User: The target is an anti-sigma factor antagonist from Cyanophyceae.

Target sequence: MFKVFQPNQFVTEVNAFEIREWVQDSISKGANHLLIDFQDVTFINSSGLGALAIALKMVRDAGCRLAICSLSAQARMTLEIAGMDRAFEIYACSDEFKRNTLEVQAQGV

Starting binder sequence: NLIDRAFRLLFELINFLKKEFKDNEEFRKRLEELKKSVNRLREEYEKNGEEDEEKIFKKIRIIFRFLFELVLNADDDDDNQ

A model of the two together, with the target as the first chain:
Amino acid sequence: MFKVFQPNQFVTEVNAFEIREWVQDSISKGANHLLIDFQDVTFINSSGLGALAIALKMVRDAGCRLAICSLSAQARMTLEIAGMDRAFEIYACSDEFKRNTLEVQAQGV
Amino acid sequence: NLIDRAFRLLFELINFLKKEFKDNEEFRKRLEELKKSVNRLREEYEKNGEEDEEKIFKKIRIIFRFLFELVLNADDDDDNQ
Repeated sequence: MFKVFQPNQFVTEVNAFEIREWVQDSISKGANHLLIDFQDVTFINSSGLGALAIALKMVRDAGCRLAICSLSAQARMTLEIAGMDRAFEIYACSDEFKRNTLEVQAQGV
Repeated sequence: NLIDRAFRLLFELINFLKKEFKDNEEFRKRLEELKKSVNRLREEYEKNGEEDEEKIFKKIRIIFRFLFELVLNADDDDDNQ
């Protein structure tokens, strides 16, 4: 099962709690694959990077998968400056993530 | 200018994480040690200027990687208790 969160406009301290709450709720409902879709995000700052790092920690501690997609030029550069682009699974868009996720699930049990 | 932006991002990230993990004394202590290292690197950059920009930027990214690993390995309460 996968869950998608789509932040609106910014990823900063203003919505850092919302991201963590979504991660916690998704895990509690049995999600294994979590995606943060940046398609409407035009700006991310240091607090946003921190929120993503904490989200990744929570997801890894639960044995789940976290990816991000649809990064703007500003968001991509901010991640690259911090070297965090290597820590995340990054997809061009949500459809690419879903195809990858369906391929894994189609292997069966 | 890229270097200045990277330092700003790094200091602001450290401050954010200090607030998020304020009840984790071990984590905060390691952040303070890291902040001292960042200050030394900033002083080195200001003294030497642009001649060592590539070297300084590489060190900044190493510090970011170390900080990220601290977050990933942070125990909420389990290792300390």

Reply: Every structure here is modeled, and every statement about binding is a prediction drawn from those models, not a measurement.

User: With the starting binder as the template, what do the swaps F16->H, F21->M and F57->E do?

Reply: Predicted binding is sharply reduced. H16 keeps the old ring's packing on target S47 and G50 and adds hydrogen bonds to S47, but M21 trades target I54 for K57, and E57 gives up target I81. The lost hydrophobic packing may outweigh the new polar contacts.

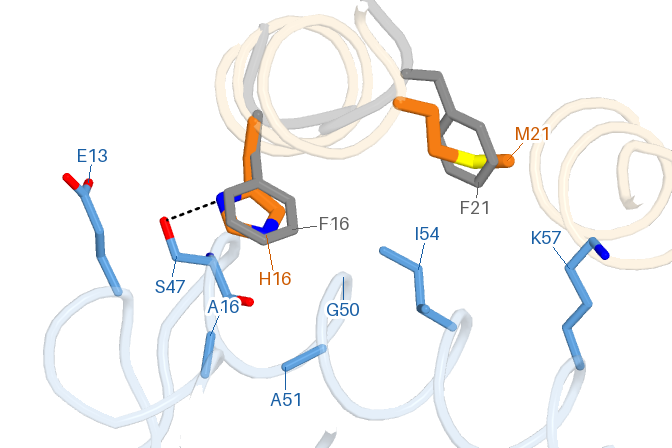
F16->H and F21->M near target S47, G50, I54 and K57, with old side chains gray, new ones orange and target residues blue. These views use one predicted model apiece and draw its polar contacts as dashes; the text follows the consensus of the predictions, so the two can differ.

User: What about R61->S with F68->Y?

Reply: Predicted binding is unchanged, so the template stays. In helix 3, S61 loses the arginine's hydrogen bond to the target's E80 backbone. Y68 keeps target A53 and M84, loses L56, A87 and F88, and hydrogen-bonds to the A82 backbone. Gains and losses may cancel.

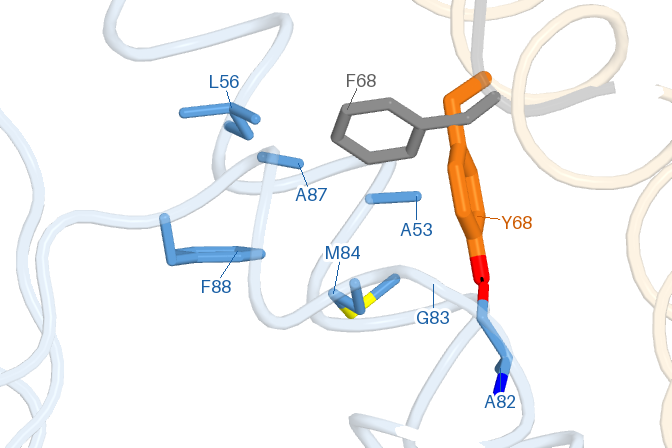
F68->Y with target A53, L56, A82, M84, A87 and F88.

User: And F16->L with R61->V?

Reply: This mutant underperforms badly in silico. L16, in helix 1, touches target S47 but no longer G50, and V61 cannot hydrogen-bond to target E80. The previous mutant tolerated losing that bond, so suspicion falls on position 16. Glycine has no side chain, leaving a surface that a flat ring can cover well.

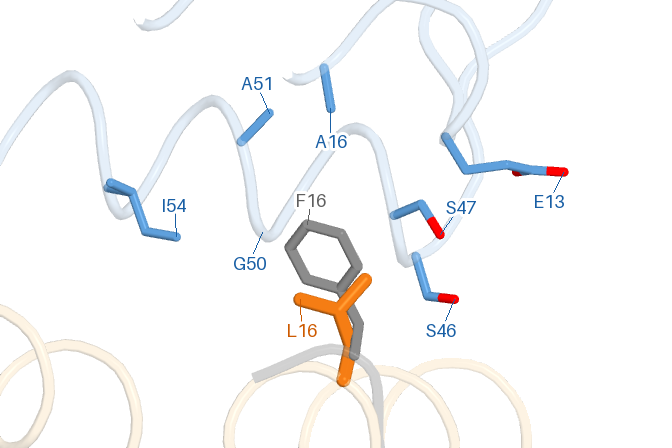
F16->L with target S47, G50 and A51.

User: How does R8->D with E12->G fare?

Reply: It outperforms the template in silico and replaces it. Both swaps are in helix 1: D8 loses the arginine's faint contact with target S46, and G12 loses the glutamate's hydrogen bond to it. Binder F16 gains packing on target A51. Removing bulk may let the helix settle closer, though the contacts don't clearly explain the gain.

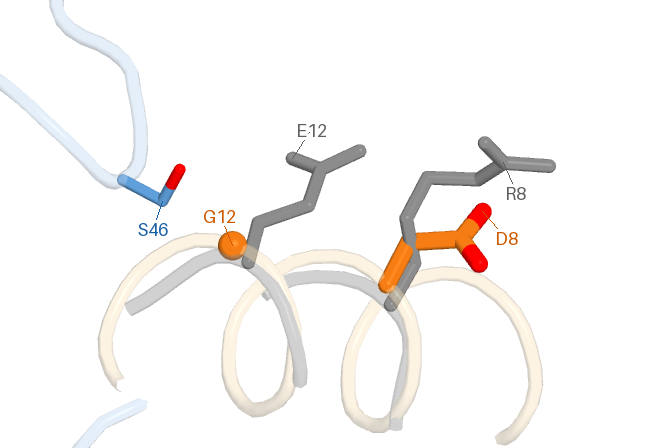
E12->G and R8->D beside target S46.

User: What happens with L13->F, K18->L and N24->Y on that template?

Reply: The mutant is predicted to bind more weakly. Binder L13 only grazes the target, whereas F13 packs on target L49, G50 and A53, but binder L17 loses target I54. Positions 18 and 24 make no lasting contact before or after. The bigger ring may displace nearby packing.

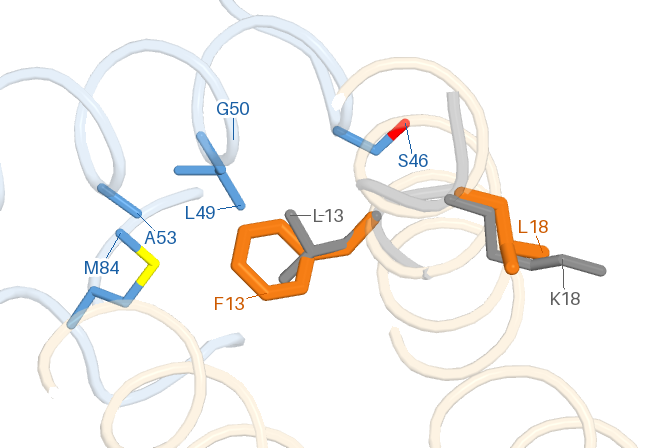
L13->F and K18->L, with target L49, G50 and A53.

User: And L13->F and N24->Y with E20->Q?

Reply: This set underperforms in silico. F13 makes the same contacts, and binder L17 again loses target I54. Q20 turns a salt bridge with target R20 into a hydrogen bond and still packs on I54. The swaps shared with the previous mutant are the likelier cause.

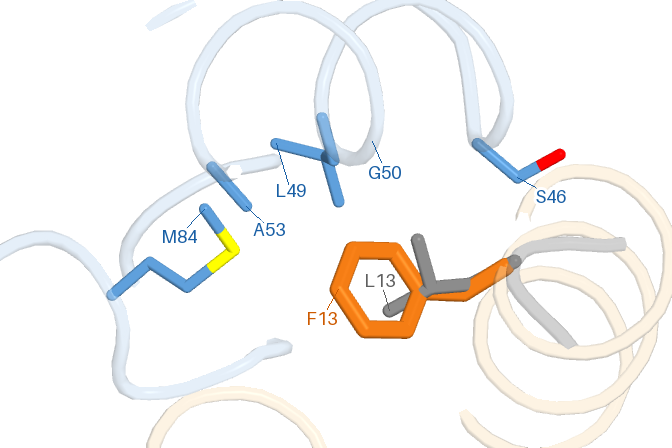
L13->F with target S46, L49, G50 and A53.

User: What does F68->Y do alongside V71->F?

Reply: The pair is predicted to destabilize the complex severely. Y68 loses the phenylalanine's hold on target A53, L56, M84 and A87, while F71 reaches only what valine did, target A53, I54 and K57. Since tyrosine was tolerated earlier, the added bulk one turn away may be prying it off.

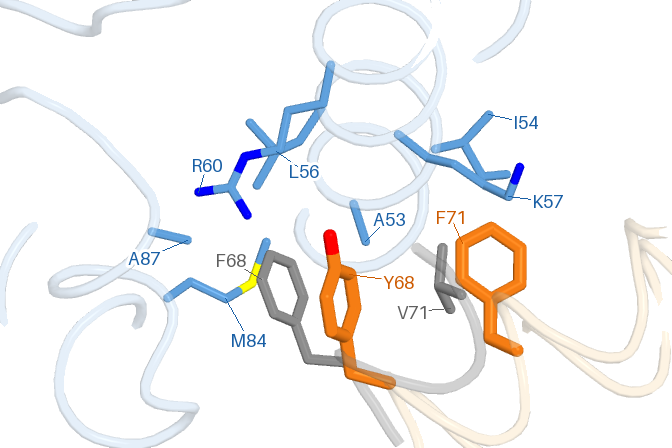
F68->Y and V71->F with target A53, I54, L56, K57, M84 and A87.

User: How about F16->M, E20->Y and F64->Y?

Reply: Predicted binding is reduced. M16 keeps target S47 and G50 but loses A16, A51 and I54, suggesting that a flexible chain covers less than the ring. Y20 packs on target R20 without the salt bridge, and Y64 stays on target A82. Binder F21 and F57 also lose their packing.

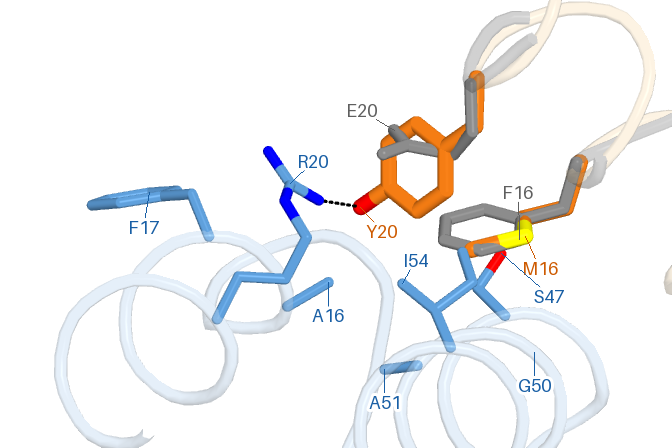
F16->M and E20->Y with target A16, R20, S47, G50, A51 and I54.

User: And leucine at two sites, F16->L and F21->L?

Reply: The mutant is predicted to bind far more weakly. L16 retains only target S47 and G50, and L21, in the loop after helix 1, falls away from target I54, as does binder L17. Hydrophobic character alone seems insufficient without the rings' reach.

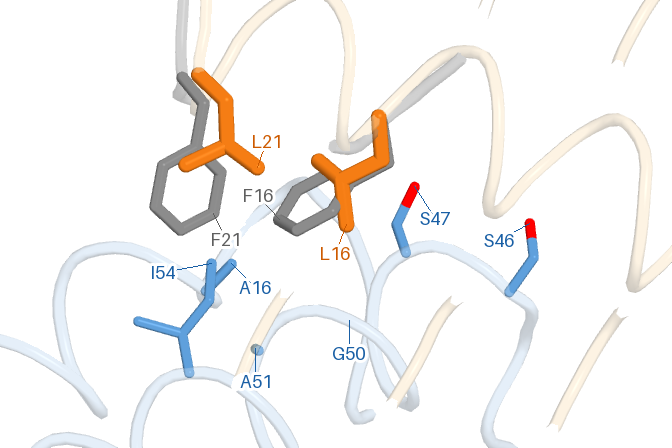
F16->L and F21->L with target A16, S47, G50, A51 and I54.

User: What comes of L9->Q, E20->Y and F64->I?

Reply: They underperform in silico by a wide margin. In helix 1, Q9 hydrogen-bonds to the target's S46 backbone but abandons T78 and I81, surfaces that probably suit leucine better than an amide. Y20 again loses the salt bridge to target R20, while I64 keeps target A82.

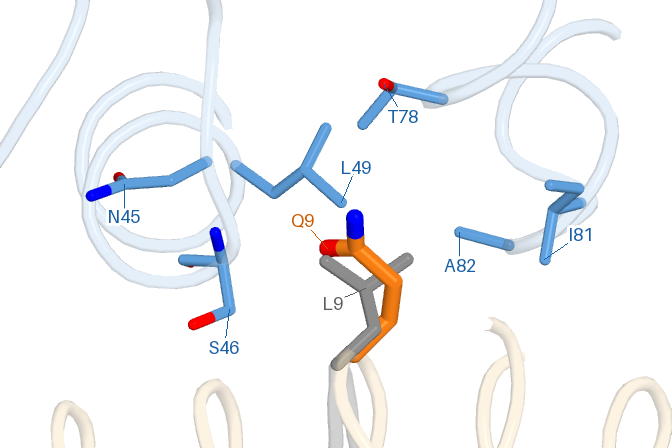
L9->Q with target S46, T78 and I81.

User: What about L9->F, R61->D and A74->M?

Reply: Predicted binding is greatly reduced. F9 keeps target S46 and T78 but misses I81, which binder F57 also loses. D61 drops the hydrogen bond to target E80, and M74, in the loop after helix 3, packs on target K57 in place of a backbone hydrogen bond. Uncovering I81 is one plausible cost.

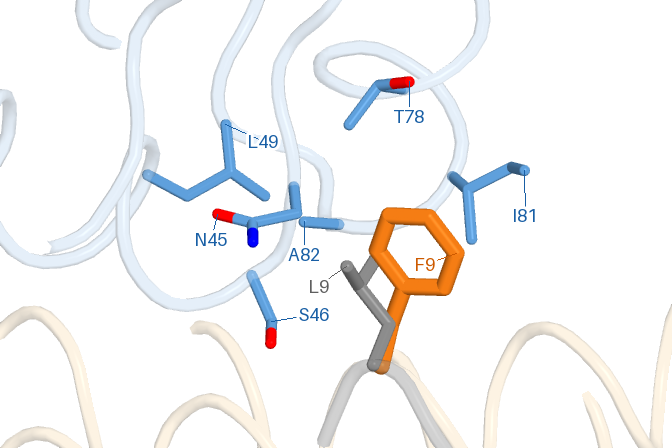
L9->F with target S46, T78 and I81.

User: How do E20->Q, L72->M and N80->I compare?

Reply: They are predicted to stabilize the complex, and this mutant becomes the template. Q20 hydrogen-bonds to target R20 in place of the salt bridge. At the end of helix 3, M72 keeps target L56 and K57 and extends to R60. In the tail, N80 only brushed target Q24, whereas I80 packs on target I54. The added nonpolar contact may help, but no swap can be credited alone.

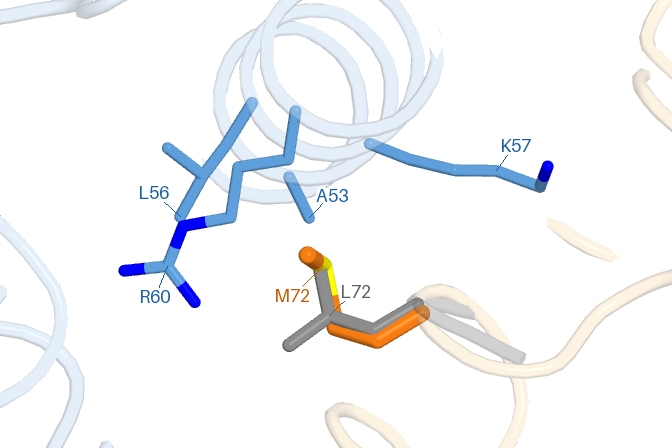
L72->M with target L56, K57 and R60.

User: From there, what do L13->F, E26->I and R61->K do?

Reply: The mutant is predicted to bind more weakly. F13 presses on target L49 and G50, which leucine only skims, and position 26 in helix 2 stays out of contact. In this template, binder R61 packs on target G83, close to the like-charged R86; K61 leaves both and just grazes target E80 and I81.

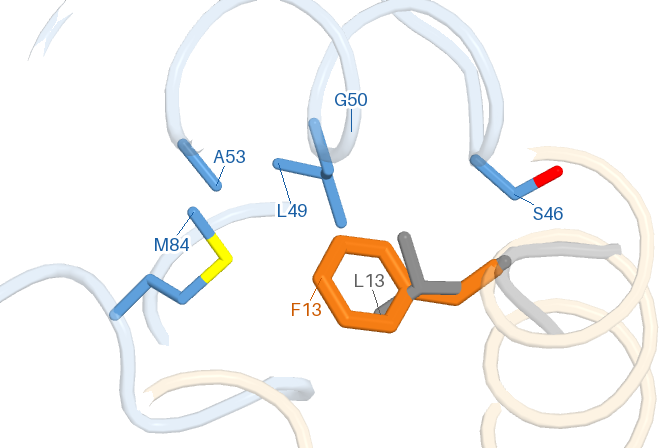
L13->F with target L49, G50 and A53.

User: And only L13->F with R61->K?

Reply: That also underperforms in silico, so E26->I isn't needed for the loss. F13 packs on target L49, G50, A53 and M84, and K61 exchanges target G83 for I81 and a hydrogen bond to the E80 backbone. These richer contacts don't explain the result. F13 recurs in mutants predicted to be weaker, though never on its own.

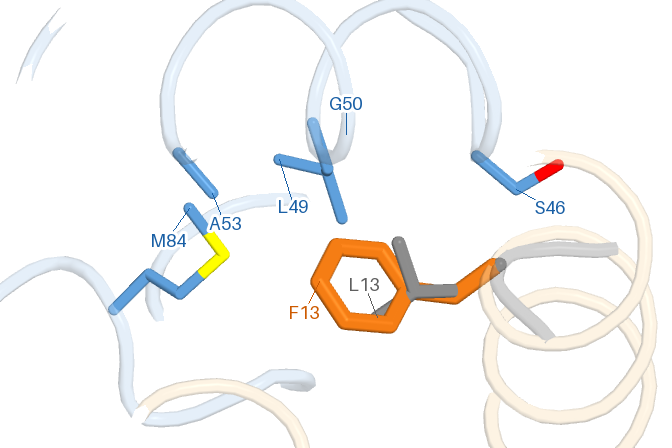
L13->F with target L49, G50, A53 and M84.

User: What is the effect of L9->A with R61->Y?

Reply: Predicted binding is reduced. A9 makes a backbone hydrogen bond to target S46 but is too short for leucine's packing on S46, T78 and I81, and binder L2 loses I81 too. Y61 keeps target G83 without placing a positive charge near R86, so position 9 looks the likelier problem.

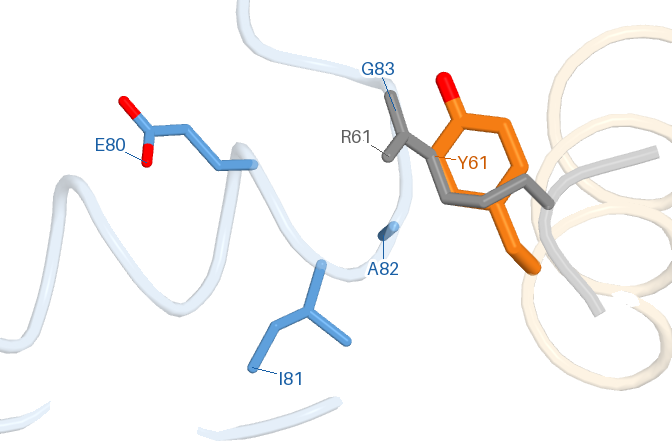
R61->Y with target E80, I81, A82 and G83.

User: How about D23->G, F27->V and D79->R?

Reply: Predicted binding is essentially unchanged, and the template is kept. Binder positions 23 and 27 make no steady contact with either side chain. In the tail, R79 gains packing on target K57 but brings like charges together, which may offset it.

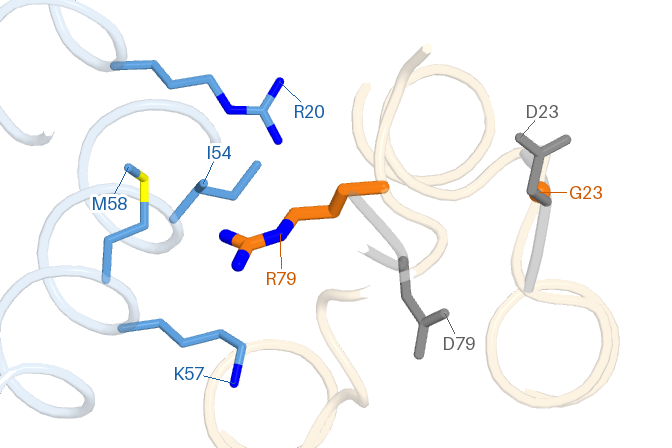
D79->R and D23->G, with target R20, I54 and K57.

User: And F16->Y with D23->E?

Reply: The mutant performs about level with the template in silico and isn't carried forward. Y16 loses target A16 but still covers S47, G50 and A51, while position 23 remains off the interface. This supports the idea that the six-membered aromatic ring is what matters at 16.

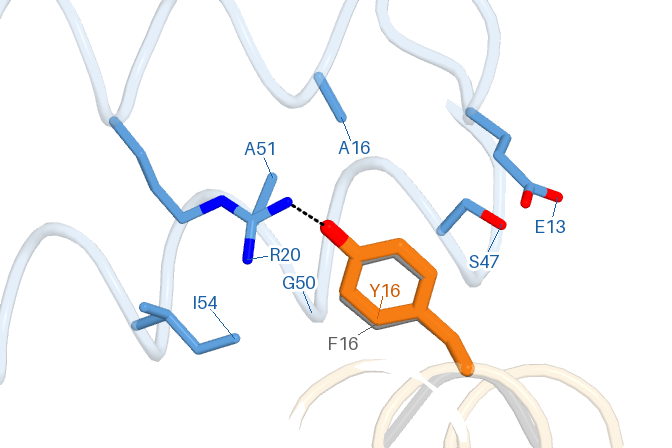
F16->Y with target A16, S47, G50 and A51.

User: What do F16->I and L17->V do?

Reply: They are predicted to destabilize the complex strongly. I16 holds only target S47, giving up A16, G50 and A51. V17 loses leucine's light touch on target I54, and binder V71 comes off I54 as well. These shorter, branched side chains probably cannot span the same surface.

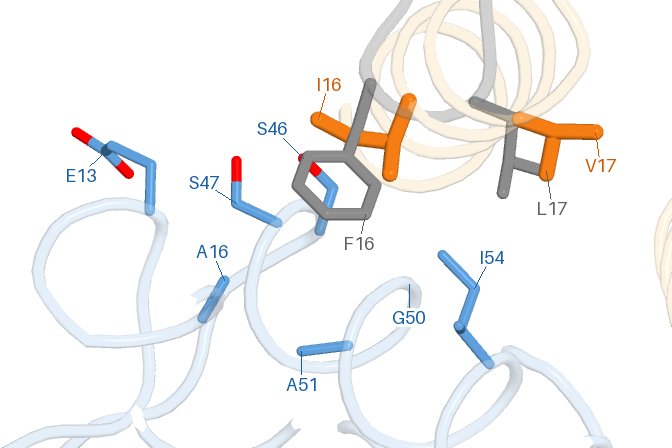
F16->I and L17->V with target A16, S47, G50, A51 and I54.

User: What about L2->V, G12->A and D75->N?

Reply: This mutant is predicted to bind more weakly. At the start of helix 1, V2 no longer reaches target I81. A12 skims target S46 much as glycine does, and N75 loses the aspartate's faint contact with target K57. Reduced cover of I81 may again contribute.

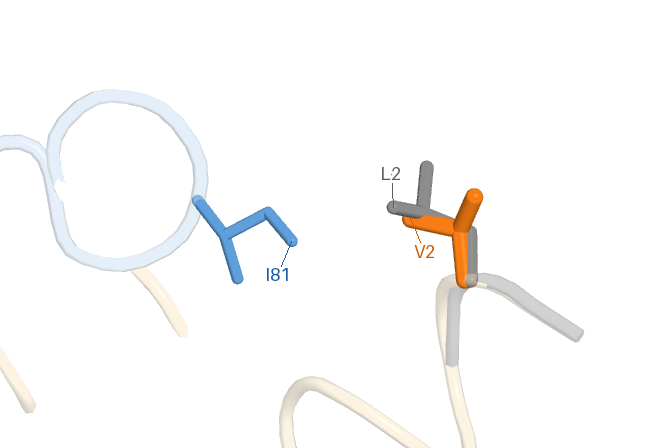
L2->V beside target I81.

User: Which design comes out best, and what does this target want from a binder?

Reply: The best carries R8->D, E12->G, E20->Q, L72->M and N80->I. It outperforms the starting binder in silico, and its modeled interface is confident.

Final sequence: NLIDRAFDLLFGLINFLKKQFKDNEEFRKRLEELKKSVNRLREEYEKNGEEDEEKIFKKIRIIFRFLFELVMNADDDDDIQ

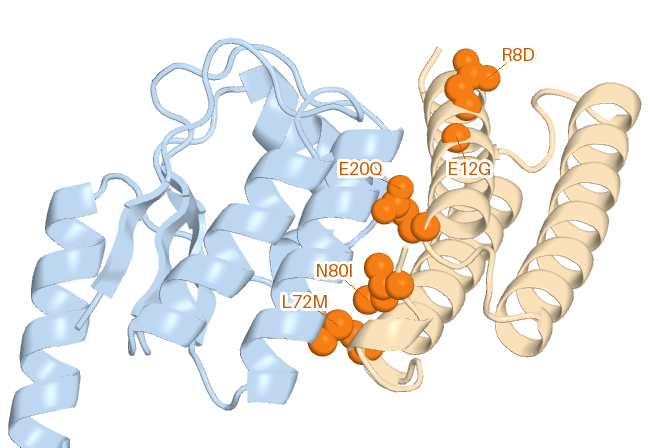
The whole final complex, with the target pale blue, the binder pale orange and side chains that differ from the start as orange spheres.

The predictions favor broad hydrophobic cover of the target helix running from S46 to R60 and of the patch around I81. Binder position 16 suits phenylalanine or tyrosine, lying over target S47, G50 and A51. Leucine at 9 bridges target S46, T78 and I81, with binder L2, R5 and F57 also on I81. Binder F21 and I80 cover target I54, and Q20 offers a hydrogen bond to target R20. In helix 3, F64 rests on target A82, while F68, a compact V71 and a long M72 cover the face from target A53 to R60. Glycine at 12, paired with aspartate at 8, is also favored.

The predictions disfavor aliphatic side chains or histidine at 16, glutamine, phenylalanine or alanine at 9, and added bulk at 13 or 71. Every mutant combines swaps, so these preferences are inferences. Across them, a new hydrogen bond seldom appears to repay lost hydrophobic packing.